The binder covers a patch of a Corynebacterium DUF4259 domain-containing protein formed by a loop at the start of the chain and nearby helices, a mix of aromatic and acidic side chains. The binder is a nanobody, numbered sequentially along its chain rather than by an antibody scheme. All structures and binding outcomes here are computed, not measured.

Target: MGFWDVGPFDNSAALELVEDLRAGRFSLDVFRFRCAGSAAPDADDAAVVIALNALLTRPEERPAGIGEAELAEIDTAFNRSWLRKQAREILDAEHSSLYAHWEATGEAEEWVRATRGLTRILR

Starting nanobody: EVQLVESGGGLVEAGGSLRLSCVASGLTFSSYRMAWFRQVPGQEREFVSHISTRGGITYYADSVKGRFTISRDNAKNAMYLQMNELKPDDTAVYYCAAVRRGQGPPDVPGSYSFWGQGTQVTVSS

Structure prediction before any mutation:
């Protein structure tokens, strides 16, 4: 069971990220290195990018146990810029596996609407 | 106050069909993911099926896949379960459940905020 709705935490990859953040097991540097050599992340990695953008841009909607301490190493100008760029590429229909997934379900328009709001602060 | 009311249960012979309904009130239905669970006395509630807020994404337990179809009509505040090729092992109380988008996973009973009182389905052999 991978994606069950269009929200940033309505998927298994995002919930796993939240668990890893609570436990101090997530490193954005390691994640970014794994994504190197790809024009766009696969669907699960894209879901992590979108979830991270949501955590940074909507602090009032963070899952329980995710505060400033859990995000301290992630919340830098460099990392915000990188995450913003990745999210914009994920919303590009031409090369995004996650976009293609949502197109296949007929929910792409609703997903784009829900996700684009998370990237507006990145300007 | 939120209410979920199931209907459509009953007694049916093996191989038969039933259609369950769940009508919701007291919530903005289109903001809620919906699910069916079932329970046999003395056992934990078992996940049956889940449907997204718009209805475009559905999931089924392996034991019902291909036989059961979940659907929803947001204009009627209703969710449905079409159950075909019923087996004696499908005998249970069926519950509808609701949770807002953005909360926990679909197959965990603890994810859900609201539950109906259930409708009995009995499949005779």
């Amino acid at each position: 069971m991978g994606f069950w709705d269009v929200g940033p935490f309505d998927n298994s990859a995002a919930l796993e990220l939240v668990e890893d953040l609570r436990a101090g097991r997530f490193s954005l540097d390691v994640f970014r290195f794994r994504c190197a050599g790809s024009a766009a992340p696969d669907a699960d990695d894209a879901a992590v990018v979108i979830a991270l953008n949501a955590l940074l841009t909507r602090p009032e909607e963070r899952p329980a146990g995710i505060g400033e301490a859990e995000l301290a190493e992630i919340d830098t100008a460099f990392n915000r810029s990188w995450l913003r760029k990745q999210a914009r590429e994920i919303l590009d229909a031409e090369h995004s596996s996650l976009y293609a997934h949502w197109e296949a379900t007929g929910e792409a328009e609703e997903w784009v609407r829900a996700t684009r709001g998370l990237t507006r602060i990145l300007r | 106050e939120v209410q979920l009311v199931e209907s459509g249960g009953g007694l049916v012979e093996a191989g038969g069909s039933l259609r369950l309904s769940c009508v919701a009130s007291g919530l903005t239905f289109s903001s809620y993911r919906m699910a069916w669970f079932r329970q046999v006395p003395g056992q934990e509630r078992e996940f049956v099926s889940h449907i997204s807020t718009r209805g475009g994404i559905t999931y089924y337990a392996d034991s019902v896949k291909g036989r059961f179809t979940i659907s929803r009509d947001n204009a009627k505040n209703a969710m449905y379960l079409q159950m075909n090729e019923l087996k004696p092992d499908d005998t249970a109380v069926y519950y509808c459940a609701a949770v807002r988008r953005g909360q926990g996973p679909p197959d965990v009973p603890g994810s859900y905020s609201f539950w109906g009182q259930g409708t009995q389905v009995t499949v005779s052999s």

At the start, the binder's R33 (CDR1), H50, I57 and Y59 (CDR2), and P105 and P106 (CDR3) surround target W4. Binder T53 hydrogen-bonds to target D5, and binder R54 pairs with target E107 and E110. Every change is to the binder, and each trial is built on and compared with the best design so far, which I call the template.

Trial 1, G56->S + I57->D + G104->W, seems to strongly disfavor complex formation in the prediction. No reliable pose emerges. In the template, I57 rests against target W4, D5 and W102, while both glycines only graze the target. Aspartate would put a negative charge near target D5 and E107, and tryptophan may not fit at 104, but neither effect is isolated.

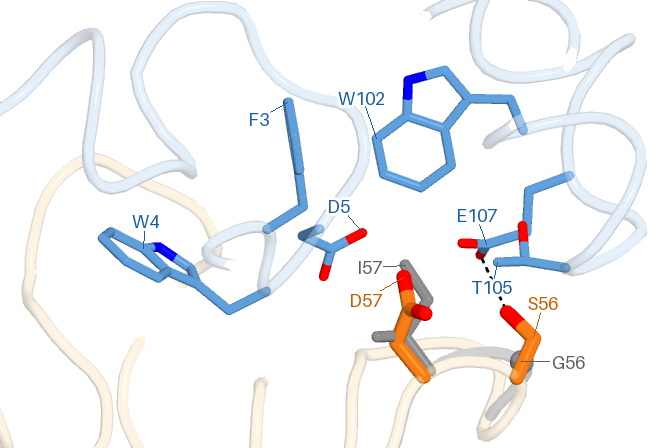
I57->D and G56->S near target W4, D5, W102 and E107, with old side chains gray, new ones orange and target residues blue. Only one of the repeated predictions is pictured each time, with dashes for its possible hydrogen bonds; only those that persist from model to model count as bonds in the text.

For trial 2, the model suggests that Y59->L + P106->G + D107->N hinders recognition of the target. Y59 lies against target M1, F3 and W4 and hydrogen-bonds to the F3 backbone; leucine keeps only the W4 contact. Glycine at 106 gives up most of proline's contact with W4, and the new N107 merely brushes it. Thinner packing around this loop is a plausible cause.

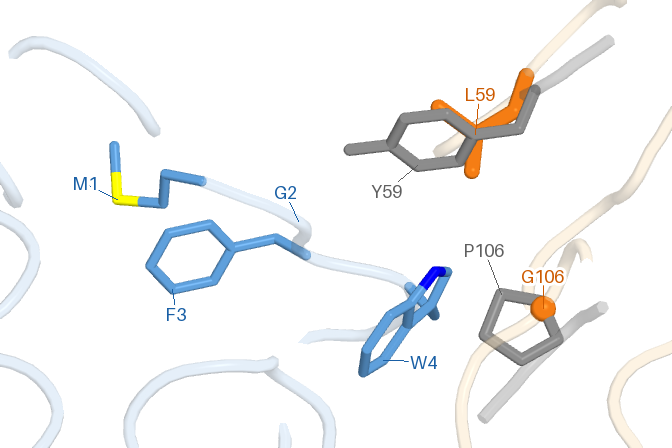
Y59->L and P106->G beside target M1, G2, F3 and W4.

Trial 3 is R33->P + R54->K + Y59->R, and the predicted outcome is a large loss of affinity. The complex cannot be modeled with confidence. The changes disturb R33's contact with target W4 and D5, R54's salt bridges and Y59's hold on the loop all at once, so the blame cannot be assigned.

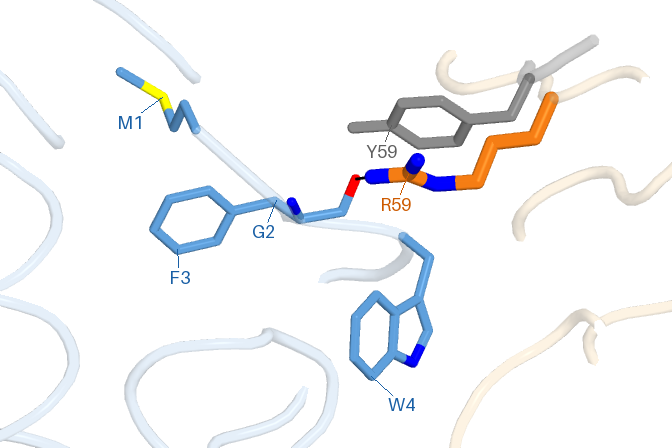
Y59->R with target residues M1 through W4.

In trial 4, G56->N + Y59->K appears to leave predicted complex formation about the same, and the template stays. Lysine only skims target F3 and W4, losing the tyrosine's hydrogen bond, while asparagine gains contact and a hydrogen bond with target E107. The gain may offset the loss.

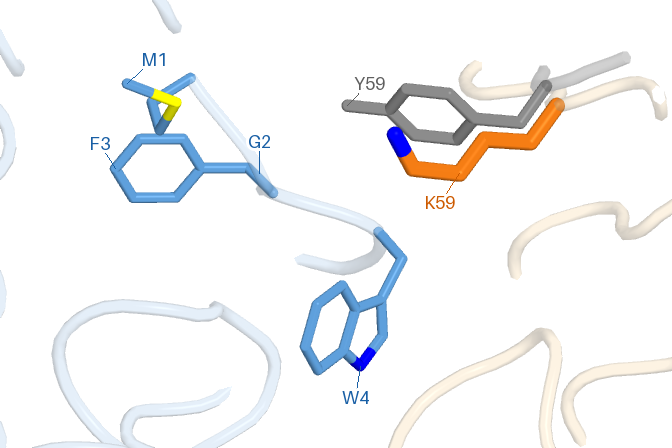
Y59->K next to target M1, F3 and W4.

The model suggests that trial 5, I57->R + G104->I + P106->M, severely hinders recognition. There is no trustworthy pose to inspect. All three positions border target W4 and all receive larger side chains, so crowding is a reasonable guess.

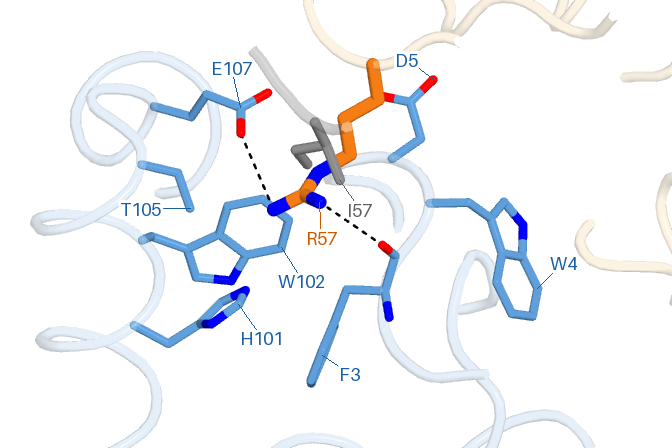
I57->R among target W4, D5, W102 and E107.

Trial 6, R54->K + P105->L + P106->A, gives a predicted loss of affinity. Lysine still touches target E110 but makes neither of arginine's salt bridges. Leucine retains proline's contacts with target W4 and L15, and alanine touches M1 and W4. Elsewhere, binder R33 gains a salt bridge to target D10, and the backbones of binder G56 and G104 gain hydrogen bonds to target E107 and W4. The lost salt bridges or lost proline rigidity may outweigh these.

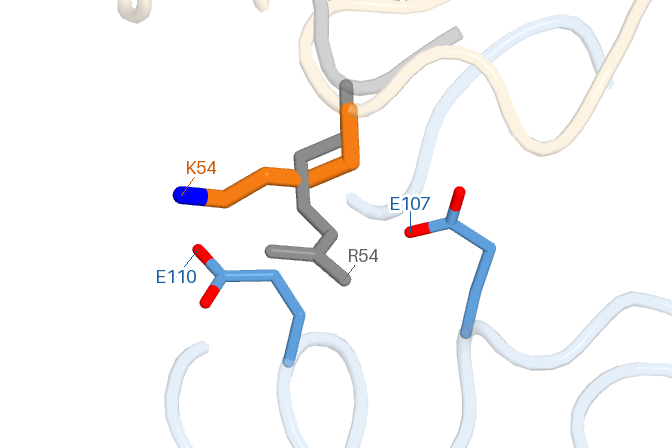
R54->K facing target E107 and E110.

Trial 7, G102->Y + P106->D + D107->N, seems to weigh heavily against the modeled complex. No dependable pose results. In the template, the G102 backbone hydrogen-bonds to target D10, an approach that a bulky ring might obstruct. Aspartate at 106 would also put a charge where proline meets target W4.

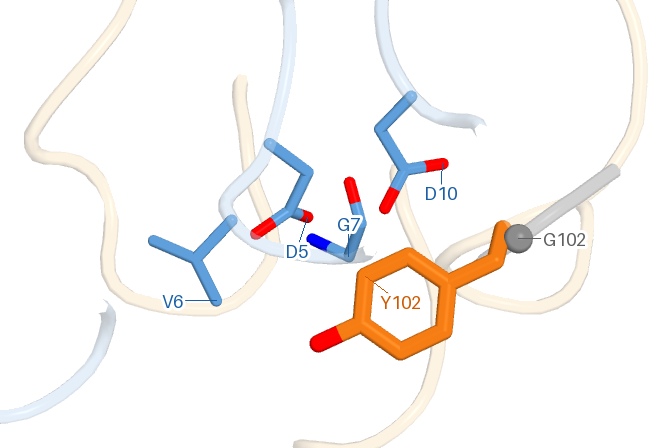
G102->Y laid onto the template's pose, with target D5, V6, G7 and D10.

In trial 8, the model suggests that S52->I + I57->L + P105->G greatly hinders recognition. Its placement of the binder is uncertain. S52 sits against target D5, where a large nonpolar group probably fits poorly, and glycine removes the ring that touches target W4 and L15. Leucine's own effect is unknown.

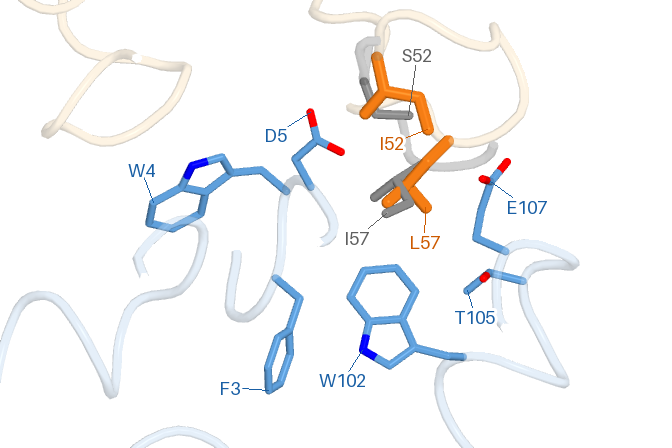
S52->I and I57->L around target W4, D5 and W102.

Trial 9 combines G56->A + Y59->R + P106->E, with a large predicted loss of affinity. Again no pose is reliable. Two rings that contact target W4 become flexible, charged side chains, which may cover the indole poorly, and the alanine adds a methyl close to target T105 and E107.

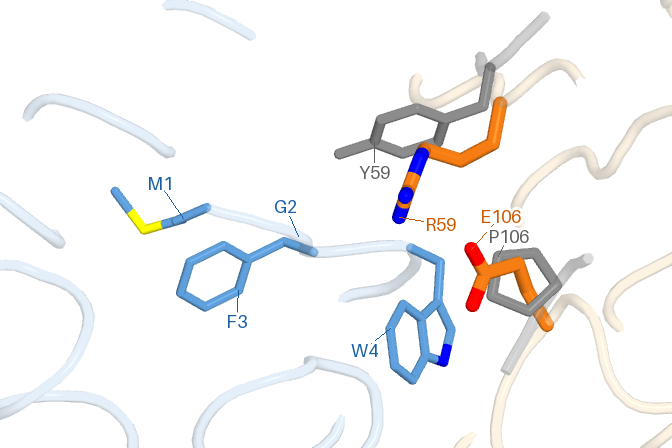
Y59->R and P106->E alongside target M1, F3 and W4.

Relative to the template, trial 10's R101->L seems to favor the modeled complex, and it is carried forward. Arginine touches target D5 without forming a salt bridge; leucine touches both D5 and D10. Binder R33 also pairs with target D10, and the binder's G56 backbone bonds to target E107, although both appear in trial 6 too. This single change suggests that fit matters more than positive charge at 101, despite the acidic neighbors.

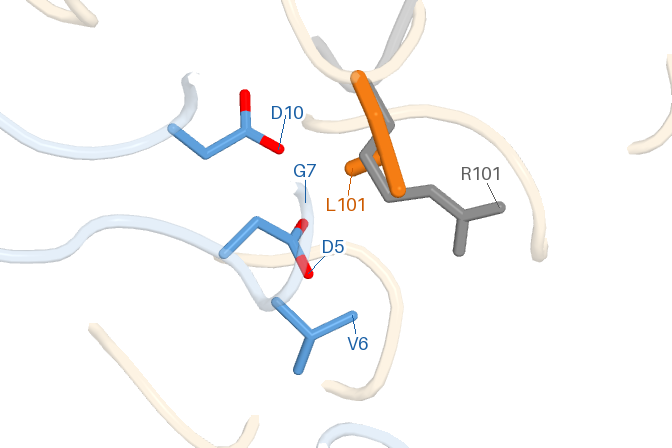
R101->L by target D5, V6, G7 and D10.

The model suggests that trial 11, T53->P + I57->L + Q103->L, sharply hinders recognition. It finds no convincing pose. T53 bonds to target D5 through both backbone and side chain, and proline has neither an amide hydrogen nor a hydroxyl to offer. That is a likely cause, though I57's packing on target W4 and W102 may also suffer. Q103 has no lasting contact to lose.

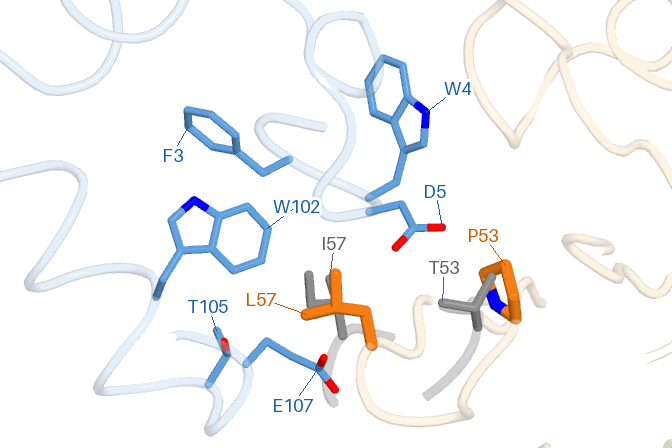
T53->P and I57->L near target W4, D5 and W102.

Trial 12 is T53->S + I57->T. The predicted outcome is a large gain of affinity, and this becomes the template. Serine keeps both hydrogen bonds to target D5 with less packing. Threonine gives up target W102, stays against W4, and bonds to target E107 through backbone and side chain. Binder S52 also bonds to that glutamate, while binder R54 loses its salt bridge to it and sits near the like-charged target R113. The new hydrogen bonds probably explain the gain, though the two changes are not tested separately.

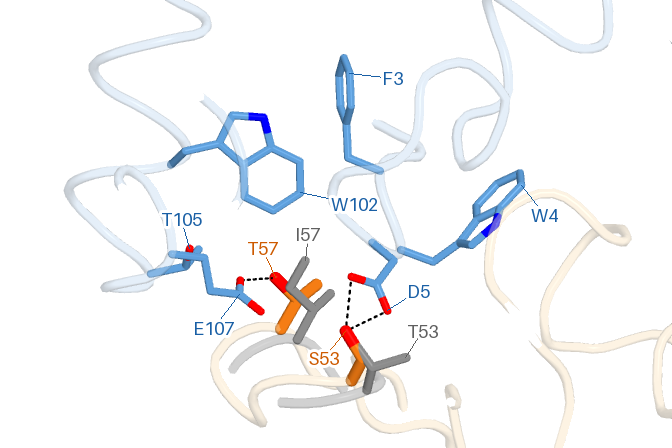
T53->S and I57->T with target W4, D5, W102 and E107.

Trial 13, G55->N + Y59->S, seems to strongly disfavor the modeled complex. Asparagine, like the glycine, hardly reaches target E107. Serine loses the tyrosine's packing on target F3 and W4 and its hydrogen bond. Binder H50 gains a bond to the target's W4 backbone, but binder L101 slips off target D10. The missing ring is the likeliest explanation.

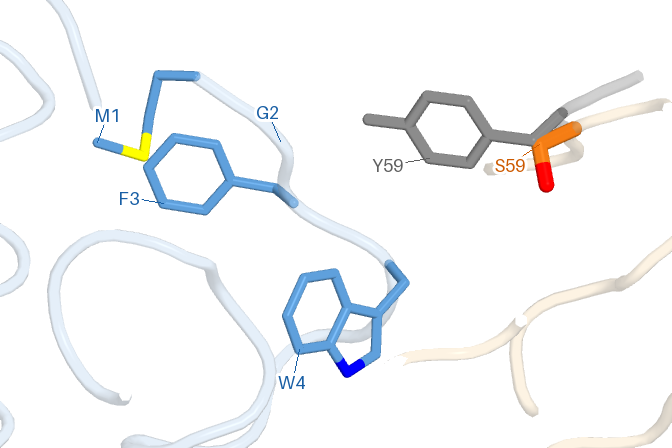
Y59->S opposite target M1, F3 and W4.

For trial 14, the model suggests that R54->S + V99->G + D107->P enhances recognition, so all three join the template. Serine trades the salt bridge with target E110 for a hydrogen bond to target E107, touches both glutamates, and removes the positive charge near target R113. Proline adds contact with target M1, whereas position 99 makes no steady contact before or after. Binder R33 loses its salt bridge to target D10. Relieved repulsion and extra packing may both contribute.

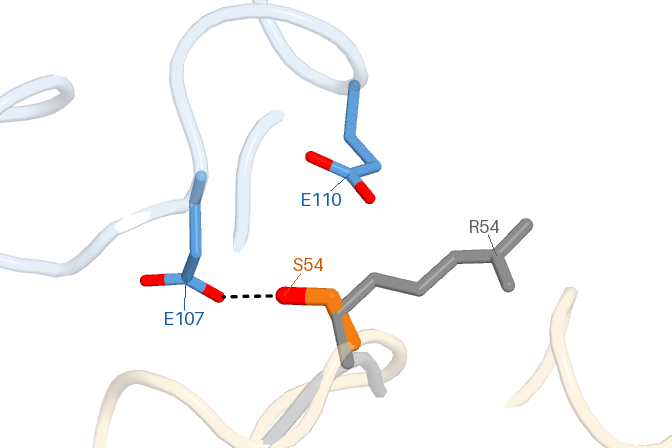
R54->S beside target E107 and E110.

Trial 15, R33->F + Y59->S, gives a predicted loss of affinity. Phenylalanine keeps arginine's contacts with target W4 and D5. Serine forfeits packing on target M1, F3 and W4 and hydrogen bonds to the G2 and F3 backbone. As in trial 13, that points toward the tyrosine, without clearing R33->F.

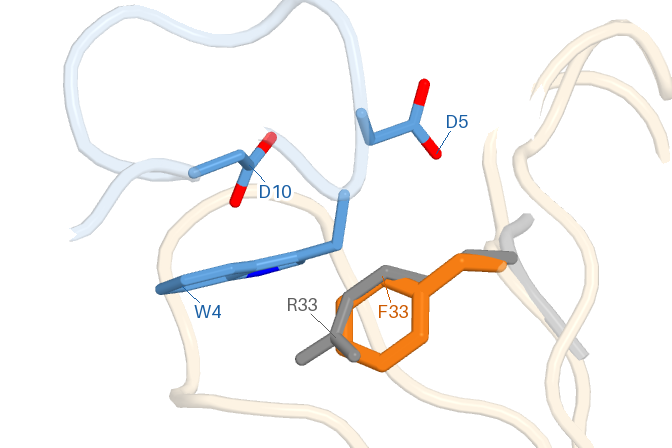
R33->F near target W4, D5 and D10.

The best design is the one from trial 14, carrying T53->S + R54->S + I57->T + V99->G + R101->L + D107->P. It has a confidently modeled interface and is predicted to bind far better than the start.

Final nanobody: EVQLVESGGGLVEAGGSLRLSCVASGLTFSSYRMAWFRQVPGQEREFVSHISSSGGTTYYADSVKGRFTISRDNAKNAMYLQMNELKPDDTAVYYCAAGRLGQGPPPVPGSYSFWGQGTQVTVSS

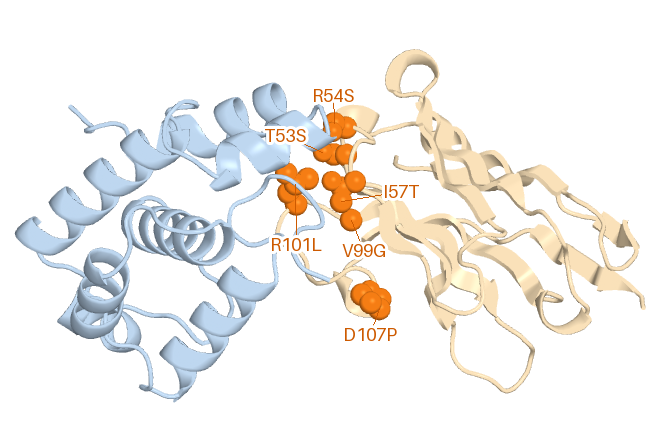
The whole final complex, with the target pale blue, the binder pale orange and side chains that differ from the start as orange spheres.

The predictions favor a binder that encloses target W4 and the neighboring M1 and F3, using tyrosine at 59 and prolines at 105 to 107, with R33 and H50 alongside. They favor small hydroxyl side chains at binder 52, 53, 54 and 57, which together hydrogen-bond to target D5 and E107. Near target D10, they favor leucine at 101 and an unobstructed glycine backbone at 102. Although the patch is acidic, the preferred design drops two arginines, so positive charge alone is a poor guide. Avoid shrinking Y59, blocking the hydrogen bonds at 53, or putting bulky or charged groups at 57, 104 and 106, bearing in mind that these cautions come from combined changes.